Mutating a nanobody against a NusG-like domain

The target is a NusG-like N-terminal domain-containing protein from a termite gut metagenome.

Target sequence: MAIQQEFWFITHTESKRELYIGGLLEELNVIHYLPTYIVARQTRNEQYKRIKVPTVNNLLFIKATEENFLALVKNKSYNLCYIKDPDTDLPLTVPDKQMNAFMYLLNRSSRKALILPENNVTKGDNVRITGGDFFGMEEEAVQIGGKTYLTARIPKLFIAGIEISEDHLERLG

Starting nanobody, numbered sequentially rather than by an antibody scheme: QVQLVESGGGLVQAGGSLRLSCAASGFTFSDFNMAWYRQAPGKEREWVAAINDSGDLTKYADSVKGRFTISRDNAKNTVYLQMNSLKPEDTAVYYCYVFYFQDYWGQGTQVTVSA

The predicted pose of the binder on its target:
Amino acid sequence: MAIQQEFWFITHTESKRELYIGGLLEELNVIHYLPTYIVARQTRNEQYKRIKVPTVNNLLFIKATEENFLALVKNKSYNLCYIKDPDTDLPLTVPDKQMNAFMYLLNRSSRKALILPENNVTKGDNVRITGGDFFGMEEEAVQIGGKTYLTARIPKLFIAGIEISEDHLERLG
Amino acid sequence: QVQLVESGGGLVQAGGSLRLSCAASGFTFSDFNMAWYRQAPGKEREWVAAINDSGDLTKYADSVKGRFTISRDNAKNTVYLQMNSLKPEDTAVYYCYVFYFQDYWGQGTQVTVSA
Repeated sequence: MAIQQEFWFITHTESKRELYIGGLLEELNVIHYLPTYIVARQTRNEQYKRIKVPTVNNLLFIKATEENFLALVKNKSYNLCYIKDPDTDLPLTVPDKQMNAFMYLLNRSSRKALILPENNVTKGDNVRITGGDFFGMEEEAVQIGGKTYLTARIPKLFIAGIEISEDHLERLG
Repeated sequence: QVQLVESGGGLVQAGGSLRLSCAASGFTFSDFNMAWYRQAPGKEREWVAAINDSGDLTKYADSVKGRFTISRDNAKNTVYLQMNSLKPEDTAVYYCYVFYFQDYWGQGTQVTVSA
């Protein structure tokens, strides 16, 4: 008996429809991820309100079989465009470990992640995180502006980074 | 479907030992870090120990260092917490934890340490 494998796919939504599409996917029991971060915005009464905003506008990750994913994209009601792998012309997928690291990194930080195109980041060191909120991650750490960032890479698309303390990492060489 | 099932809790006198187990299923266990948390009555859940995917890196809360040992058996999809020199303040529900695209918690196992 063969069970169809699920993959993490990446879609663009129309502007400001990320939450709406997320709700539809939730009703369909489709696993998805909308990366957000929390900002404090000053209200008219000079109070601060904490709100969630998309980390990357118009971007929505969907975990599904390829067949089910393509059916979602073909449905005109959702108006989704998938991101293609430039090497294969098939839908771009994110390997599970990289996707898990990306989600772990973003979910553990309420601060905005630094998002850079993949090809704009100078190679850093491979590190193992030995303490703090990101314990057990083994990813790349890069130096930007004199600060150390732990990164999670979405291959062929971008790198997300969160500032970390040098006290919490071991460079692996 | 991710499942985490703890076992091995119980009542023990101070100075005693217990070994907790957590059987994991629904994901590729050997690819993910595991942790134990605990929650005493009226307290916030607190981290106890963590172990990386291969088992060669461990970290402990200061309150349990030297007394507790976390380990894993990737062939059996099981993580363990050996608890020695138990104190009444270790009384809590102990939870197994993994991050697999979201937080997953076991149902917990009660550990009670009597004076």

All structures and outcomes here are computed predictions, and none has been tested by experiment.

1. The L57Q+F99I mutant should bind the target far less avidly than the starting design, which remains the current lead. In the lead, binder Leu57 in CDR2 rests against target Arg128, Thr130 and Phe135. Binder Phe99 in CDR3 lies along target Asn100, Met103 and Tyr104, and its backbone hydrogen-bonds to Asn100. The variant has no reliably modelled complex. Glutamine makes the first contact more polar and isoleucine removes a flat ring from the second, so either could be responsible.

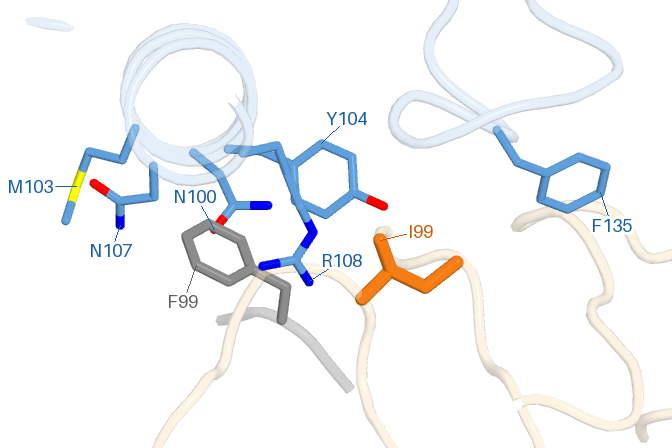
F99I overlaid on the earlier pose near target Asn100, Met103 and Tyr104, with the old side chain gray, the new one orange and target residues blue. Only one of the repeated predictions is pictured each time, with dashes for its possible hydrogen bonds; the text goes by what most predictions agree on, which may be fewer bonds.

2. For variant Y100V, predicted affinity is similar to that of the current lead, which is retained. Binder Tyr100 in CDR3 forms a hydrogen bond with target Lys63, whereas valine only grazes target Asn100. Binder Asp31 also loses its contact with target Lys97. Neither interaction appears essential in this design.

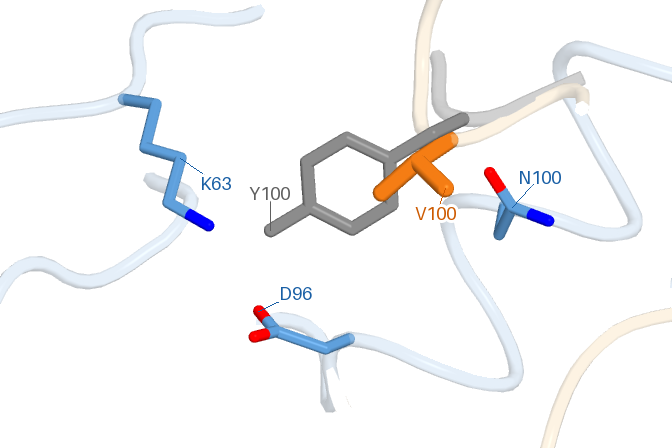
Y100V with target Lys63, Asp96 and Asn100.

3. Carrying N52S+F101L, the binder is predicted to be severely impaired in binding, and the lead stands. Binder Asn52 in CDR2 only brushes target Arg128, Phe135 and Glu138. Binder Phe101 in CDR3 is much more involved, nestling against target Trp8, Asp96, Met99, Asn100 and Met103, with a backbone hydrogen bond to Asn100. The variant cannot be placed with confidence. Leucine may fit this site poorly despite being hydrophobic, although its effect is not separated from that of the serine.

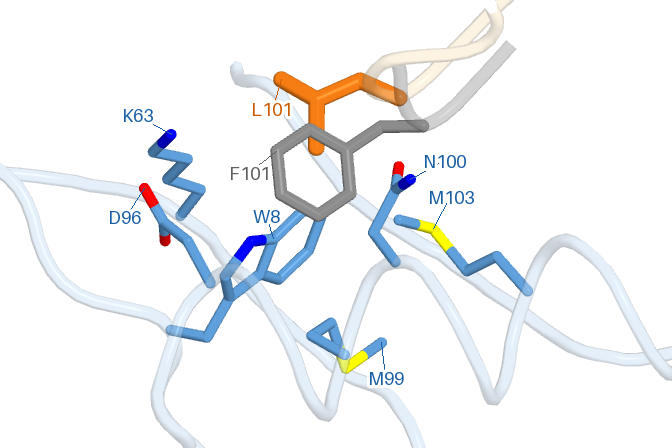
F101L with target Trp8, Met99, Asn100 and Met103.

4. The Y97R+F101M mutant is expected to bind far more weakly than the current lead and is set aside. Binder Tyr97 in CDR3 hydrogen-bonds to target Arg108, so an arginine here would trade that bond for a nearby like charge. Methionine replaces the rigid ring of binder Phe101 with a flexible chain beside target Trp8 and Met103. Both changes could be costly, and no dependable pose emerges to distinguish them.

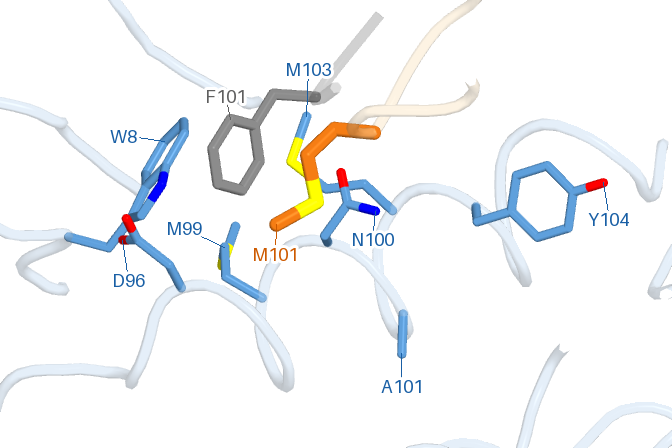
F101M overlaid on the earlier pose among target Trp8, Met99, Asn100 and Met103.

5. Variant Y97D has a much lower predicted affinity than the current lead and is discarded. Aspartate might seem a natural partner for target Arg108, yet no credible complex is obtained. It is much shorter than tyrosine and may be unable to reach the arginine. One interpretation is that binder position 97 needs a bulky, uncharged side chain, perhaps to support the base of CDR3.

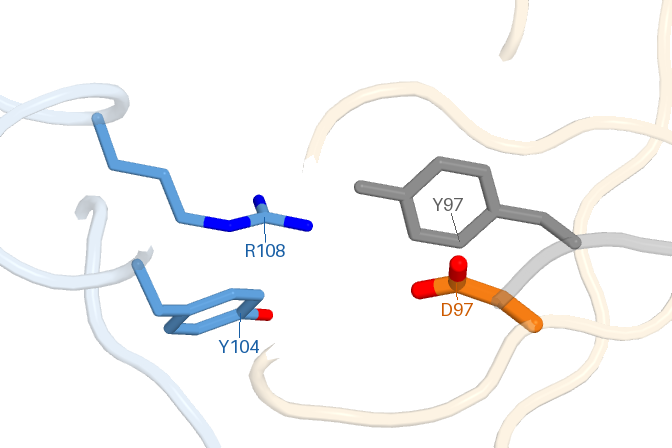
Y97D with target Tyr104 and Arg108.

6. With L57K+F99M, the binder is predicted to lose much of its binding strength, so the lead is unchanged. Lysine brings a positive charge to where binder Leu57 meets target Arg128 and Phe135. Methionine keeps binder position 99 hydrophobic but gives up the ring that lies against target Tyr104. The variant's placement is too uncertain to show new contacts, and either charge repulsion or poorer shape matching could account for the loss.

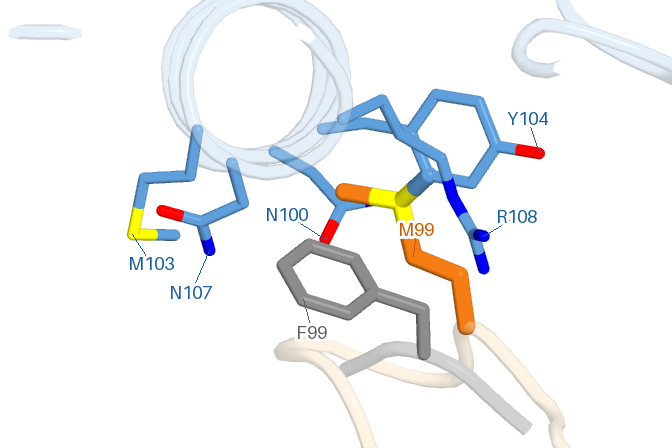
F99M with target Asn100, Met103, Tyr104 and Arg108.

7. The D31Y+F99L mutant should bind far less avidly than the current lead and is not kept. Binder Asp31 in CDR1 touches target Lys97, and tyrosine removes its complementary charge. Leucine replaces binder Phe99 against the target helix bearing Asn100, Met103 and Tyr104. Again there is no trustworthy pose. Isoleucine, methionine and leucine at position 99 have now all accompanied large predicted losses, which suggests that hydrophobicity alone is insufficient, though each came with a second mutation.

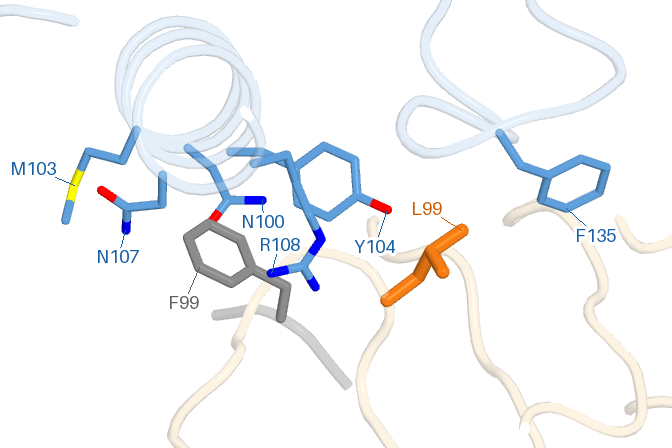
F99L overlaid on the earlier pose near target Asn100, Met103 and Tyr104.

8. For variant F101W, computed affinity falls far below that of the current lead, which stays in place. Tryptophan preserves the aromatic character of binder Phe101 but adds a second ring, and the complex is no longer modelled convincingly. Since this is the only mutation, the loss belongs to position 101. The space bordered by target Trp8, Met99 and Met103 probably cannot accommodate the extra bulk.

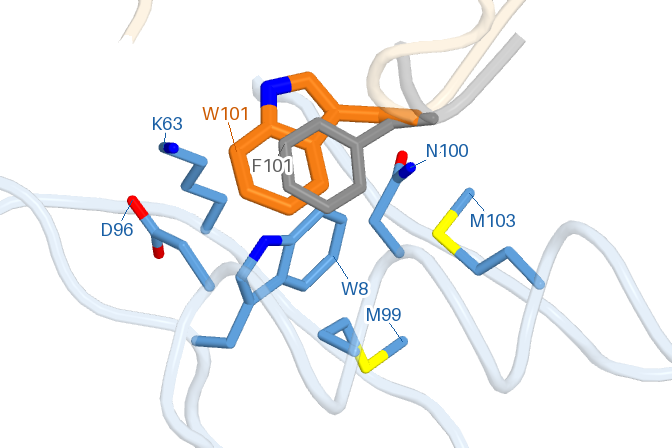
F101W with target Trp8, Met99, Asn100 and Met103.

9. Carrying D31Y+N52Q, the binder is essentially unchanged in predicted binding and does not displace the lead. Binder Tyr31 makes only slight contact with target Lys97. Binder Gln52, longer than the asparagine it replaces, reaches target Gly136 and hydrogen-bonds to its backbone and to target Glu138. However, binder Asp56 loses its salt bridge with target Arg128, so gains and losses may cancel. The tolerance of D31Y here also points to F99L as the likelier cause of the loss in variant 7.

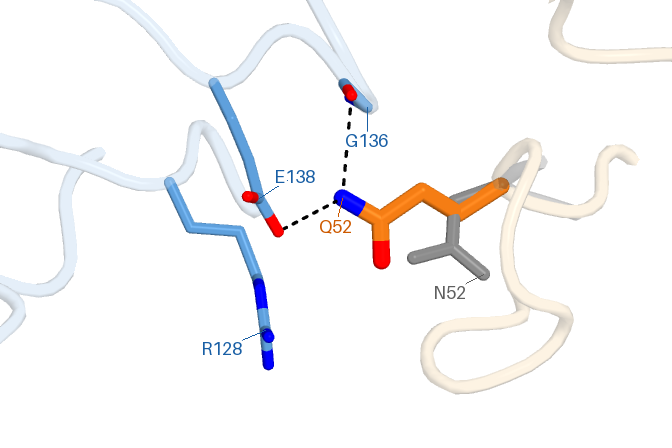
N52Q with target Arg128, Gly136 and Glu138.

10. The Y97I+F99H mutant should bind more avidly than the current lead, and it becomes the new lead. Binder Ile97 gives up the tyrosine's hydrogen bond to target Arg108 and has no persistent target contact. Binder His99 takes over bonding to Arg108 and lies against both it and Tyr104, without the old contacts to target Asn100 and Met103. Histidine combines a flat ring with hydrogen-bonding nitrogens, which plausibly suits this aromatic and polar pair, but neither mutation is tested alone. Other contacts shift too. Binder Asn33 moves its hydrogen bond from the backbone of target Gly136 to that of Phe135, and binder Tyr100 meets target Met103. Binder Phe101 leaves target Trp8 and touches target Ile31, while binder Asp31 parts from target Lys97.

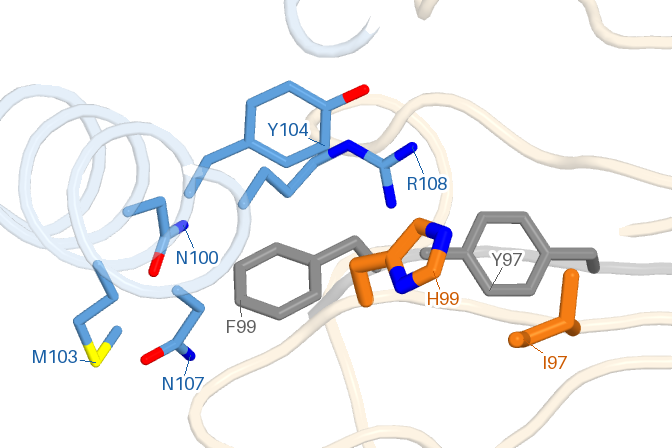
Y97I+F99H with target Met103, Tyr104, Asn107 and Arg108.

11. Variant I51L+L57E has a far lower predicted affinity than the current lead and is dropped. Binder Ile51 in CDR2 has only marginal contact with target Phe135, whereas binder Leu57 covers target Arg128, Thr130 and Phe135. Glutamate could in principle pair with Arg128, but no reliable binding arrangement is found. Placing a charge against the Phe135 ring may cost more than such a pairing could return.

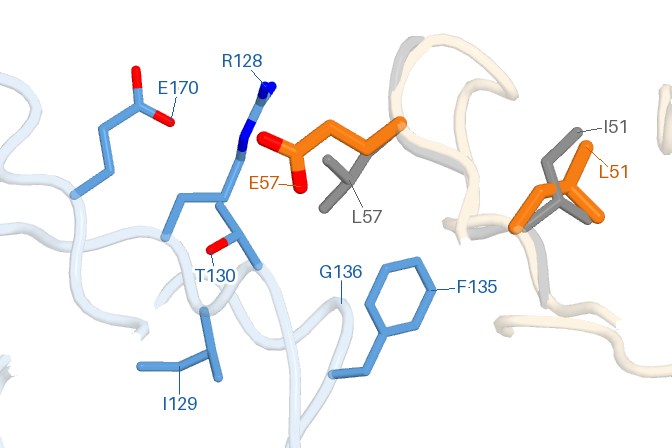
I51L+L57E overlaid on the earlier pose near target Arg128, Thr130 and Phe135.

12. With I51L alone, the binder is expected to bind about as well as the current lead, and the mutation is not carried forward. Leucine, like isoleucine, just skims target Phe135. This conservative exchange serves as a control for variant 11 and implicates L57E in that loss. Together with the variants containing glutamine and lysine, it suggests that binder position 57 needs a nonpolar side chain.

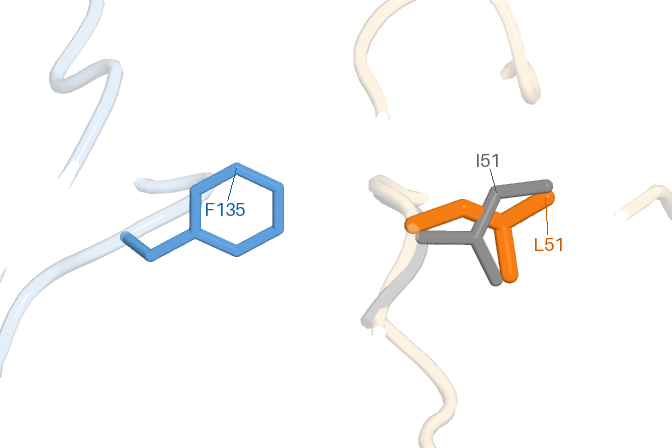
I51L beside target Phe135.

13. The N52R+H99N mutant should bind far less tightly than the current lead, which is kept. Binder Asn52 sits at the fringe of target Phe135, Gly136 and Glu138, where arginine adds considerable length and a positive charge. Asparagine at binder position 99 can still form hydrogen bonds but lacks the ring that His99 sets against target Tyr104 and Arg108. The variant's pose is unresolved. The result fits a preference for a ring at 99, although Arg52 could also be the cause.

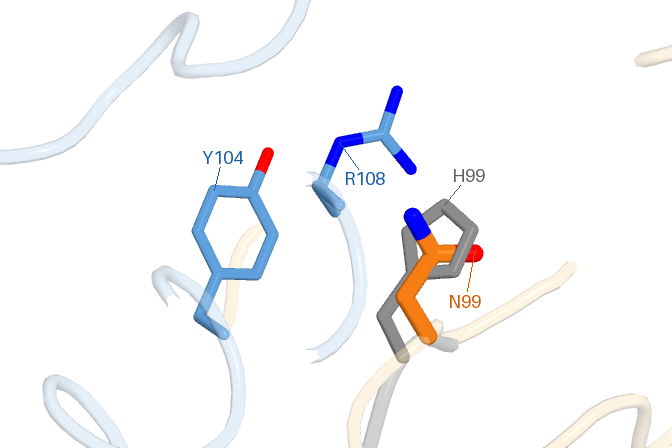
H99N overlaid on the earlier pose beside target Tyr104 and Arg108.

14. For variant F32E, predicted affinity is much lower than for the current lead, and the mutation is rejected. Binder Phe32 in CDR1 leans on target Asn100, and with glutamate there is no well-defined complex. That contact alone hardly explains so large an effect. The ring may also help hold the binder's loops in shape, a role that a flexible, charged side chain would fill poorly.

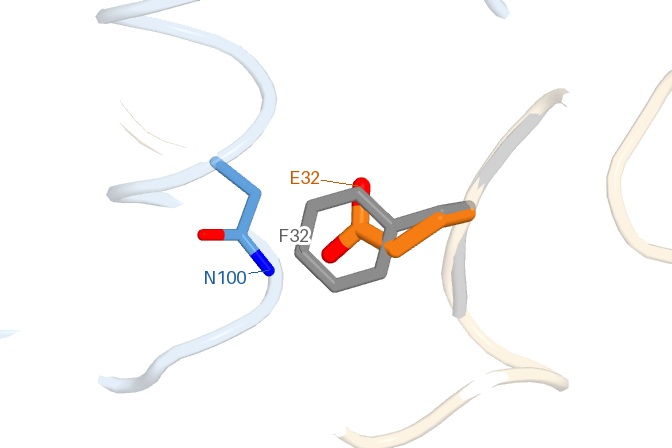
F32E overlaid on the earlier pose beside target Asn100.

15. Carrying F101V, the binder is predicted to be greatly improved in binding over the current lead, and it takes the lead's place. Binder Phe101 touches target Ile31 and Met103, with a backbone hydrogen bond to Asn107. Valine keeps that bond and the Met103 contact but exchanges Ile31 for target Trp8, which binder Tyr100 now reaches as well. A compact, branched side chain probably lets CDR3 settle closer to Trp8. The earlier leucine and methionine are longer than valine, and they were tried with other mutations and before Y97I+F99H, so they do not rule out this reading.

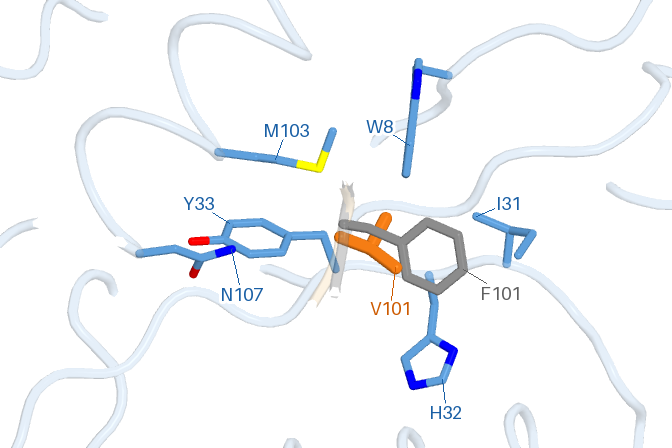
F101V with target Trp8, Ile31, Met103 and Asn107.

The best design overall is Y97I+F99H+F101V. It is predicted to bind far better than the starting nanobody, and its interface is modelled with moderate confidence.

Final sequence: QVQLVESGGGLVQAGGSLRLSCAASGFTFSDFNMAWYRQAPGKEREWVAAINDSGDLTKYADSVKGRFTISRDNAKNTVYLQMNSLKPEDTAVYYCIVHYVQDYWGQGTQVTVSA

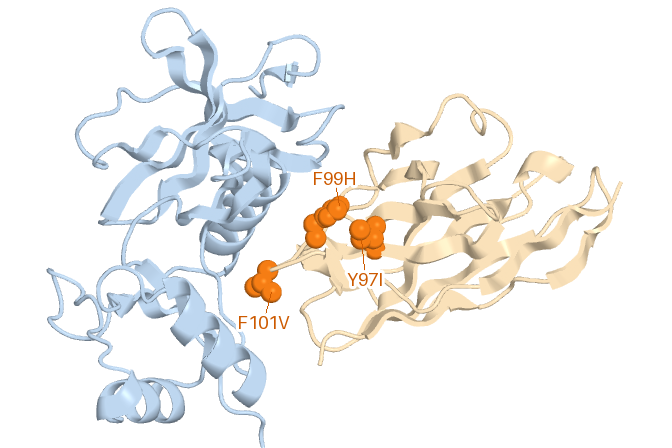
The final complex, with the target pale blue, the binder pale orange and the side chains that differ from the start shown as orange spheres.

The predictions favor a binder that engages two patches of this target. The first is the helix from Asn100 to Arg108, together with nearby Trp8 and Lys63. Here they favor a ring at binder position 99, with histidine able both to lie against Tyr104 and to hydrogen-bond to Arg108, accompanied by uncharged isoleucine at 97. In that setting, a small hydrophobic valine at 101 suits Trp8 and Met103. Binder Tyr100 shares those contacts and bonds to Lys63, though it was replaceable in the starting design. The backbones of binder residues 100 and 101 bond to target Asn107, and binder Phe32 is best retained against target Asn100.

The second patch runs from target Arg128 to Phe135. The predictions favor nonpolar leucine at binder position 57, with binder Ala50 and Lys59 also against Phe135, Asn33 bonded to its backbone and Asp56 paired with Arg128. Binder positions 31, 51 and 52 tolerate some substitutions without predicted gain.

The clearest changes to avoid are glutamate at binder position 32, aspartate at 97 and tryptophan at 101. Polar or charged residues at 57 and side chains without a ring at 99 also look unfavorable, though that evidence comes from paired mutations.